User: My target is a bacterial CinA C-terminal domain-containing protein, and my starting design is a 91-residue minibinder.

Target sequence: MNENVYALAKKLGDLCLEKKITLAVAESCTGGMLSACLTEVPGSSKWFQGGVVAYSNFLKENLLNVSAAVLKNHGAVSEETAKAMVKGVLEKTRATVALSITGVAGPGGGSKEKPVGTVCFAIATEAGLLESHTQHFLSGREAIRHHSVVFAIMDLIRIIQLH

Starting design: QSDEDVIIDFMLLIAQVKNPEEFLEVAEKILEDLKSGDIRRELSPDDIFDLAQLIRFFFKRFSKNSDGDPEFEEEFEELEEEFYDIIFEKQ

How does the design sit on the target?

Expert: The prediction cannot place it with confidence. Every structure and every effect on binding discussed here comes from calculation, not from measurement.

User: What does Gln16Asp do in the binder's first helix?

Expert: With the starting placement uncertain, Gln16 has no reliable partner. The candidate outperforms the start in silico and becomes the parent sequence, on which further mutations build. Asp16 forms a salt bridge with target Lys11, and this pairing of opposite charges probably helps locate the helix.

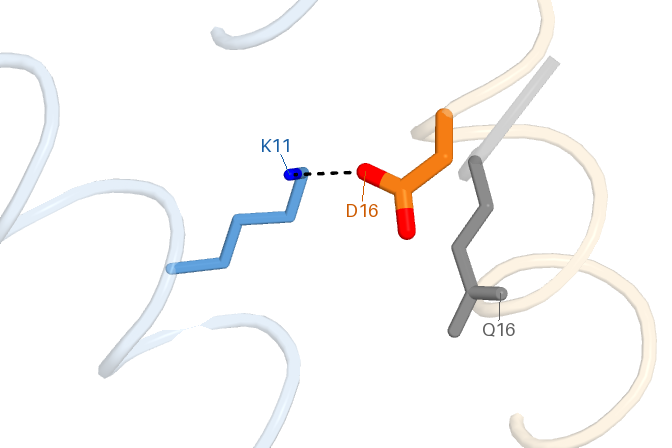
Gln16Asp beside target Lys11, with the old side chain gray, the new one orange and the target residue blue. Dashes in these pictures mark polar contacts in a single prediction; a bond that most other predictions lack is treated as absent in the text.

User: What about Gln53Ala, in binder helix 4?

Expert: Gln53 hydrogen-bonds to the backbone of target His136. The mutation is predicted to diminish binding, so the parent sequence stays. The binder's placement becomes uncertain again, plausibly because alanine's methyl group cannot supply that bond.

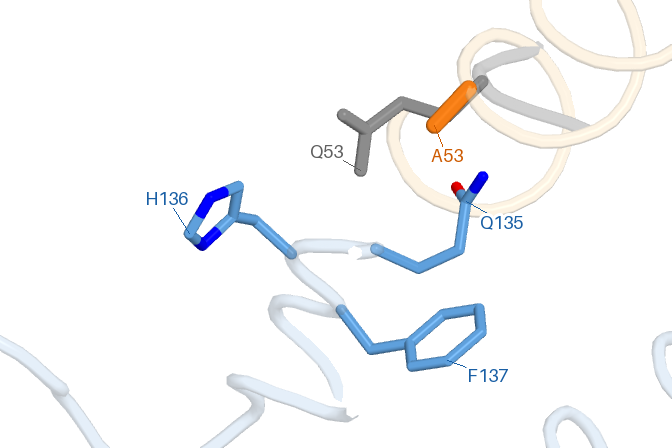
Gln53Ala with target Gln135, His136 and Phe137.

User: And Ile7Ser together with Asp46Gly?

Expert: Ile7, in helix 1, rests against target His147, and Asp46, in helix 4, against target Leu138. The calculation disfavors the pair, and neither is kept. No dependable docking remains. Serine offers less hydrophobic surface and glycine can loosen a helix, so either could be responsible.

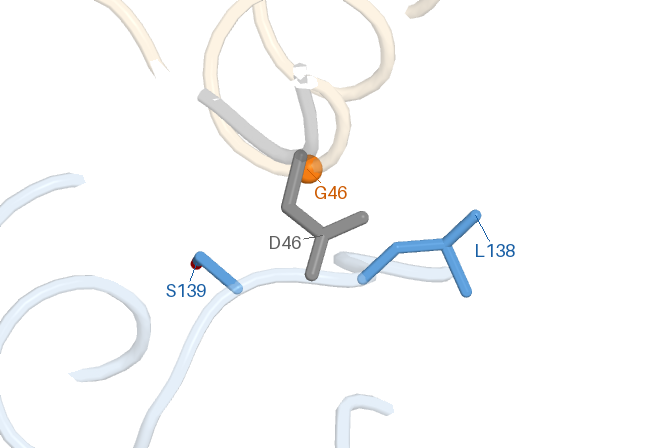
Asp46Gly near target Leu138 and Ser139.

User: How does Asp16Ser fare?

Expert: Asp16 holds the salt bridge to target Lys11. This candidate underperforms the parent sequence in silico, so aspartate stays. Ser16 only grazes the lysine, and binder Ile8 loses target Leu8 as nearby contacts rearrange. The missing negative charge is the likely cause.

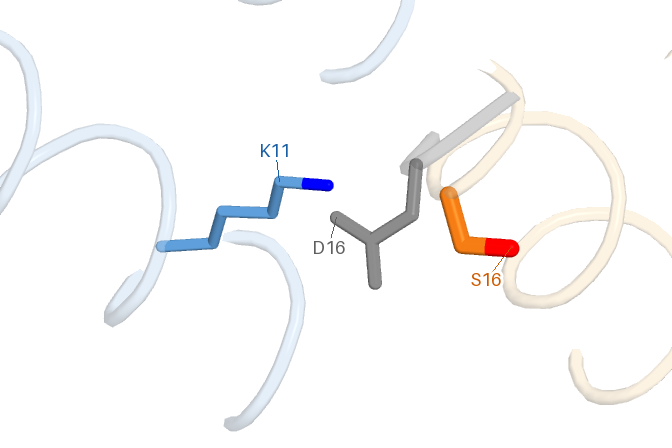
Asp16Ser beside target Lys11.

User: What happens with Gln53Arg?

Expert: This replaces the glutamine bonded to the backbone of target His136. It is disfavored by the calculation and dropped. Arg53 lies against His136 without making the hydrogen bond. Taken with the alanine result, this suggests that the bond matters more than simply filling the space.

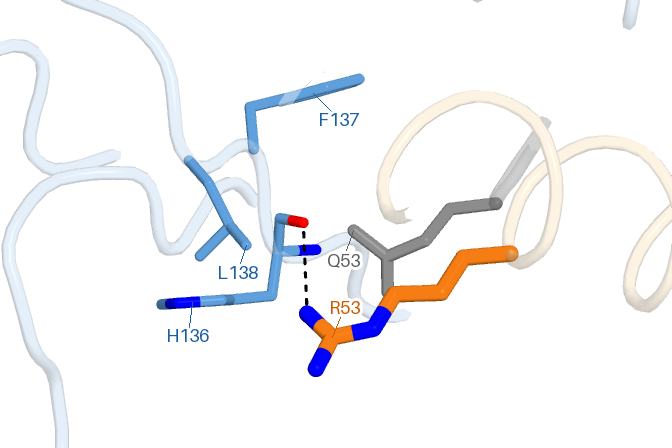
Gln53Arg with target His136, Phe137 and Leu138.

User: Suppose Ile7Gly, Asp16Glu and Phe58Glu come together?

Expert: Ile7 touches target His147, Asp16 pairs with target Lys11, and Phe58, in helix 4, lies against target Phe151, Met154, Asp155 and Arg158. Predicted binding diminishes sharply, and the parent sequence stands. The binder has no reliable placement. Putting a carboxylate against a partly hydrophobic patch may be costly, as may glycine in a helix, but the effects cannot be separated.

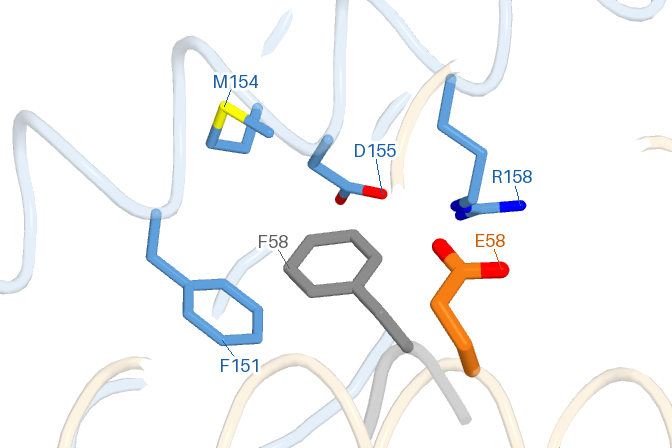
Phe58Glu with target Phe151, Met154, Asp155 and Arg158.

User: What does Met11Leu do?

Expert: Met11, in helix 1, contacts target Val150 and Met154. The mutation is predicted to boost binding and joins the parent sequence. Leu11 keeps only Met154, but binder Leu51, Leu54 and Phe62 now reach target His147, Val150 and Met154 respectively, while helix 1 gives up some contacts. The shorter, branched side chain may let helix 4 settle closer.

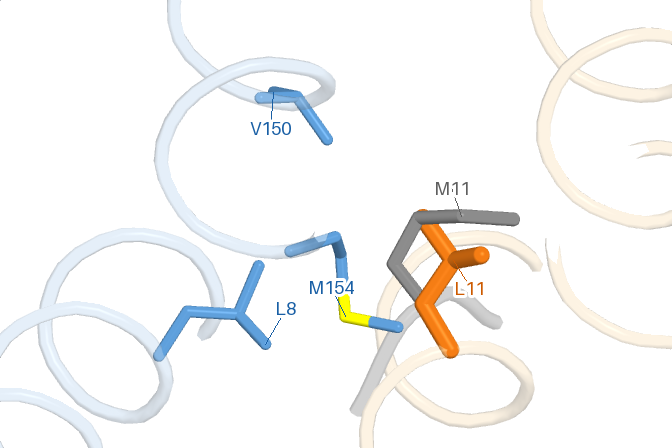
Met11Leu among target Leu8, Val150 and Met154.

User: How about Ile14Lys, Gln53His and Phe57Thr?

Expert: Ile14, in helix 1, has no consistent partner. Gln53 bonds to target His136, and Phe57, in helix 4, leans on target His133 and Phe151. The candidate underperforms by a wide margin in silico and is set aside. The binder shifts: Lys14 and Thr57 make no lasting contact, and His53 merely brushes target Met154 and Arg158. Losing both the backbone bond and the aromatic packing could explain this.

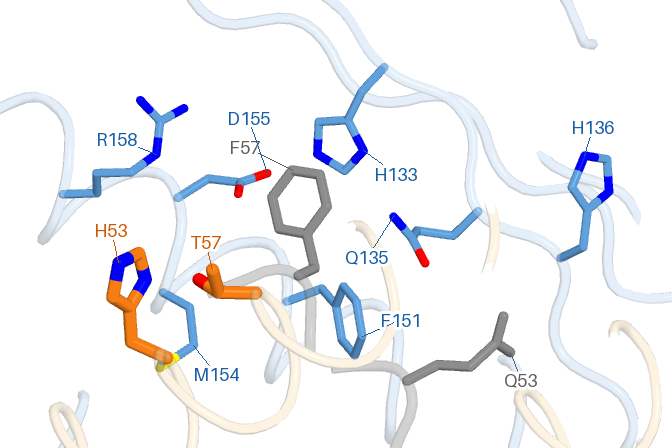
Phe57Thr and Gln53His with target His133, His136, Phe151, Met154 and Arg158.

User: And Asp5Pro, Asp9Arg and Ala15Ser?

Expert: Asp5, in a loop, hydrogen-bonds to target Asn2 and, through a backbone bond, Asn4. In helix 1, Asp9 also bonds to Asn4, while Ala15 touches target Lys11 and Met154 and makes a backbone bond to Gln161. The calculation strongly favors this candidate, and all three mutations carry forward.

The binder repositions, bringing its Pro5, Ile7 and Ile8 against target Glu3, while Arg9 has no stable partner. Ser15 keeps alanine's contacts, adds a hydrogen bond to target Lys11 and reaches target Ile157. A small hydroxyl plausibly suits this partly polar spot, though no single mutation can be credited.

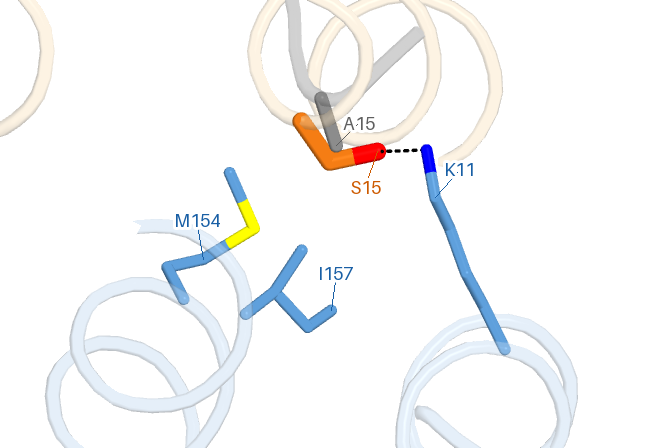
Ala15Ser with target Lys11, Met154 and Ile157.

User: What comes of Asp46Ser with Asn65Arg?

Expert: Both sit in helix 4, where Asp46 now lacks a consistent partner and Asn65 just brushes target Leu162. Predicted binding is essentially unchanged, so the parent sequence stays. Ser46 skims target Ser139 and Arg65 rests on Leu162, apparently peripheral contacts that add little.

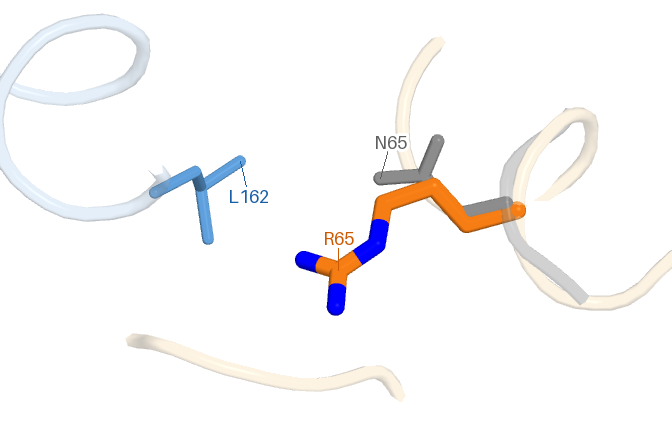
Asn65Arg beside target Leu162.

User: What about Phe57His, Asn65Arg and Asp85Lys?

Expert: Phe57 contacts target His133, Phe151 and Asp155, Asn65 grazes target Leu162, and Asp85, in helix 5, has no regular target contact. The combination underperforms in silico and is not kept. His57 retains those neighbors and adds a hydrogen bond to Asp155, Arg65 lies on Leu162, and Lys85 remains unengaged. Binder Gln53 loses its packing against target Phe137 and Phe151, which may contribute, but the contacts identify no clear culprit.

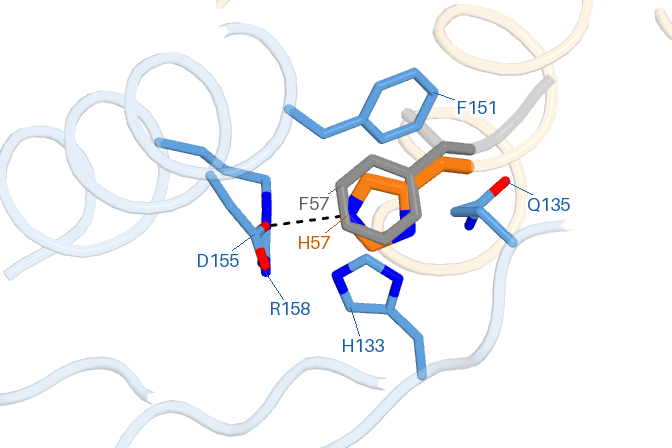
Phe57His with target His133, Phe151 and Asp155.

User: How do Asp50Phe and Arg61Glu fare together?

Expert: Both are in helix 4. Asp50 touches target Met1 and hydrogen-bonds to His147. Arg61 forms a salt bridge with target Glu131 and bonds to the backbone of Ser132, but lies against the target's similarly charged Arg158. The pair is predicted to boost binding and enters the parent sequence.

Phe50 nestles among target Met1, Phe137, His147, Val150 and Phe151, a largely hydrophobic pocket that should suit an aromatic ring. Glu61 forms a salt bridge with target Arg158, touches Leu162 and hydrogen-bonds to His163. Both changes look sensible, and this candidate alone cannot apportion the gain.

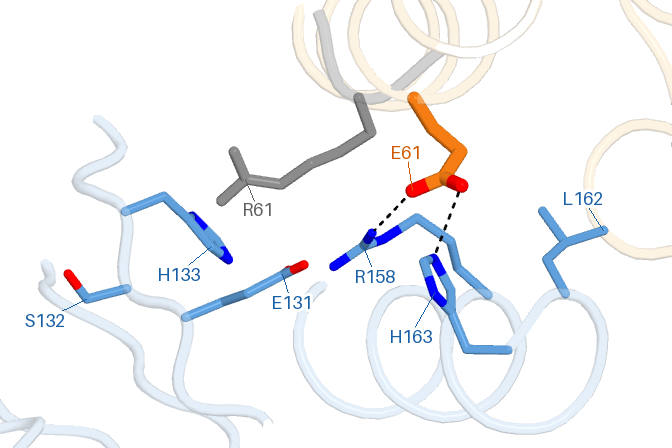
Arg61Glu with target Glu131, Ser132, Arg158, Leu162 and His163.

User: What does Phe57His do by itself?

Expert: Phe57 now contacts target His133, Phe151, Asp155 and Arg158. The candidate comes out about level in silico, and phenylalanine stays. His57 keeps these partners and hydrogen-bonds to Asp155 and Arg158, so either flat ring seems adequate. That casts some suspicion on Asp85Lys in the earlier combination, although the parent sequence differs.

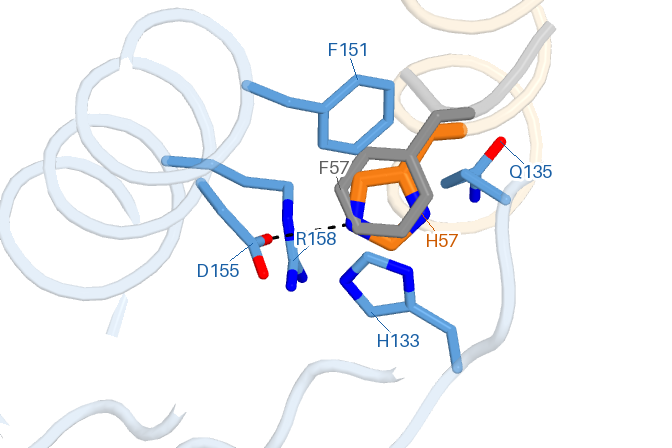
Phe57His among target His133, Phe151, Asp155 and Arg158.

User: And the reversion Glu61Arg?

Expert: Glu61 engages target Arg158, Leu162 and His163. The calculation has no real preference, so Glu61 remains. Arg61 recovers its bonds to target Glu131 and Ser132, perhaps offsetting its closeness to Arg158. Because this candidate retains Phe50, the earlier gain appears to come mainly from Asp50Phe.

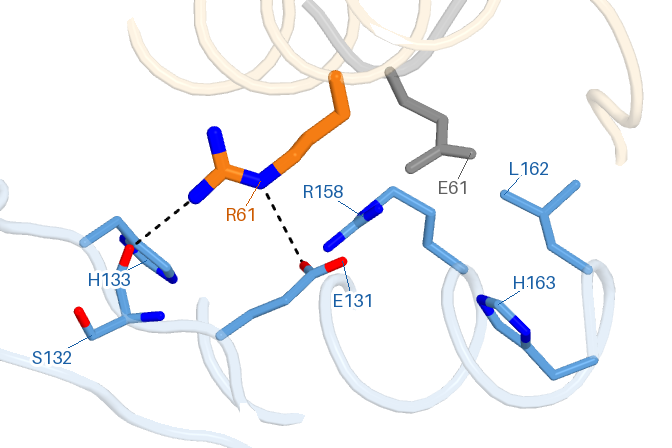
Glu61Arg with target Glu131, Ser132, Arg158 and His163.

User: Suppose Val17Met, Phe50Gln and Phe57Gln are combined?

Expert: Val17, in a loop, lightly touches target Gln161 and Leu162. Phe50 fills its pocket, and Phe57 spans target His133, Phe151, Asp155 and Arg158. The calculation heavily disfavors this candidate, leaving the parent sequence in place. Met17 remains marginal. Gln50 hydrogen-bonds to target His147 and keeps Val150 but loses Met1, Phe137 and Phe151, while Gln57 loses target Asp155. The new polar bonds probably cannot repay the loss of both rings.

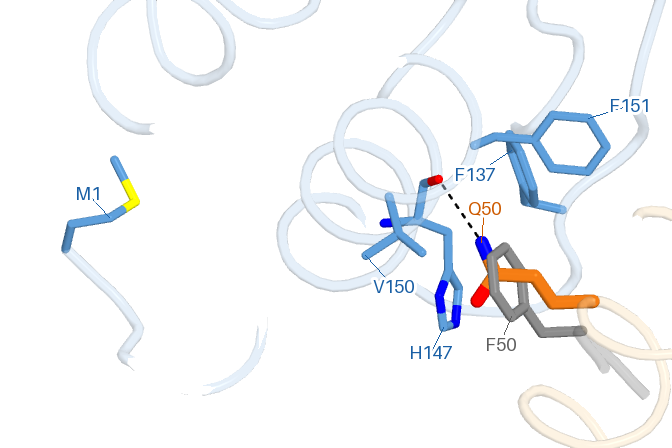
Phe50Gln among target Met1, Phe137, His147, Val150 and Phe151.

User: What happens with Ile8His?

Expert: Ile8, in helix 1, sits against target Glu3 and Val5. The mutation is predicted to diminish binding and is dropped. His8 meets target Asn4 and Ala7 instead, binder Pro5 and Ile7 lose target Glu3, and Ile7 also loses target Met1. The polar ring seems to dislodge this end of the binder from the target's N-terminus.

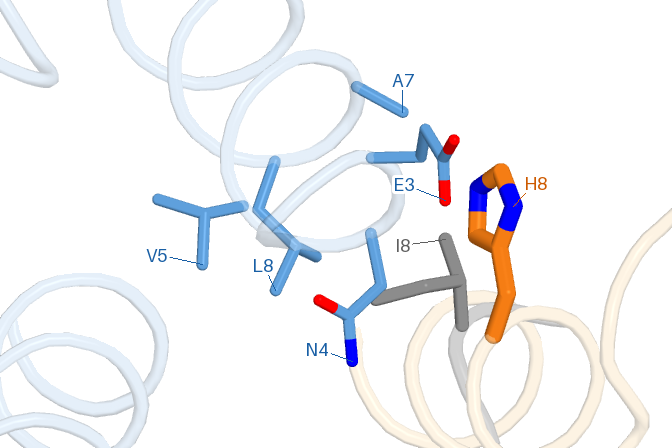
Ile8His with target Glu3, Asn4, Val5 and Ala7.

User: How about Asp46Ser alone?

Expert: In this parent sequence, Asp46 hydrogen-bonds to target Ser139. Computed binding hardly moves, and aspartate stays. Ser46 bonds to the same residue, and binder Asp47 gains a bond to target His147, suggesting that position 46 does not need a charge.

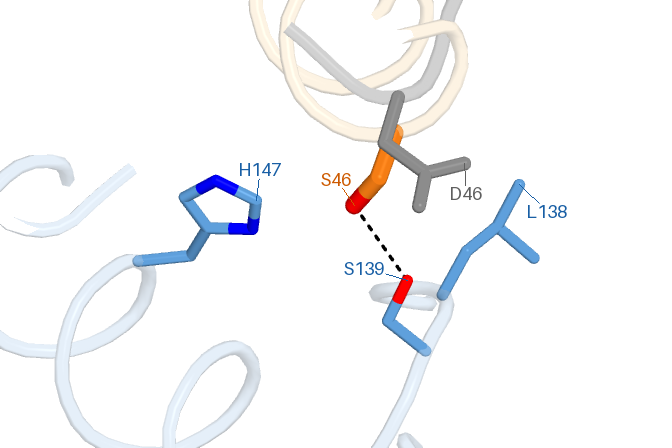
Asp46Ser near target Leu138, Ser139 and His147.

User: Which design is best overall, and what does this target want from a binder?

Expert: The best carries Asp5Pro, Asp9Arg, Met11Leu, Ala15Ser, Gln16Asp, Asp50Phe and Arg61Glu. It far outperforms the start in silico and has a confidently predicted interface.

Final design: QSDEPVIIRFLLLISDVKNPEEFLEVAEKILEDLKSGDIRRELSPDDIFFLAQLIRFFFKEFSKNSDGDPEFEEEFEELEEEFYDIIFEKQ

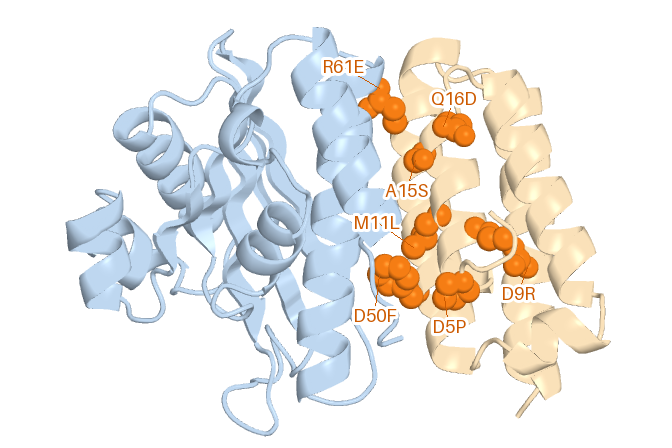
The final complex, with the target pale blue, the binder pale orange and side chains that differ from the start as orange spheres.

The predictions favor a hydrophobic center built from binder helices 1 and 4. Phe50 fills the pocket around target Phe137, Val150 and Phe151, while binder Leu11, Leu54 and Phe58 gather around target Met154. Position 57 appears to want a flat ring, either phenylalanine or histidine. Nonpolar Ile7 and Ile8 cover the target's N-terminus.

Around that center, the predictions favor specific polar partners: aspartate at binder position 16 for target Lys11, and glutamine at 53 for the backbone of target His136. Binder Ser15 also bonds to that lysine, though its own contribution is not isolated. There is more freedom at binder position 46, which accepts aspartate or serine, and at 61, which accepts glutamate or arginine.

The calculations argue against removing the charge at 16, giving up the backbone bond at 53 or putting histidine at 8. They also disfavor combinations that trade Ile7 for serine or glycine, or the rings at 50, 57 and 58 for polar, nonaromatic side chains.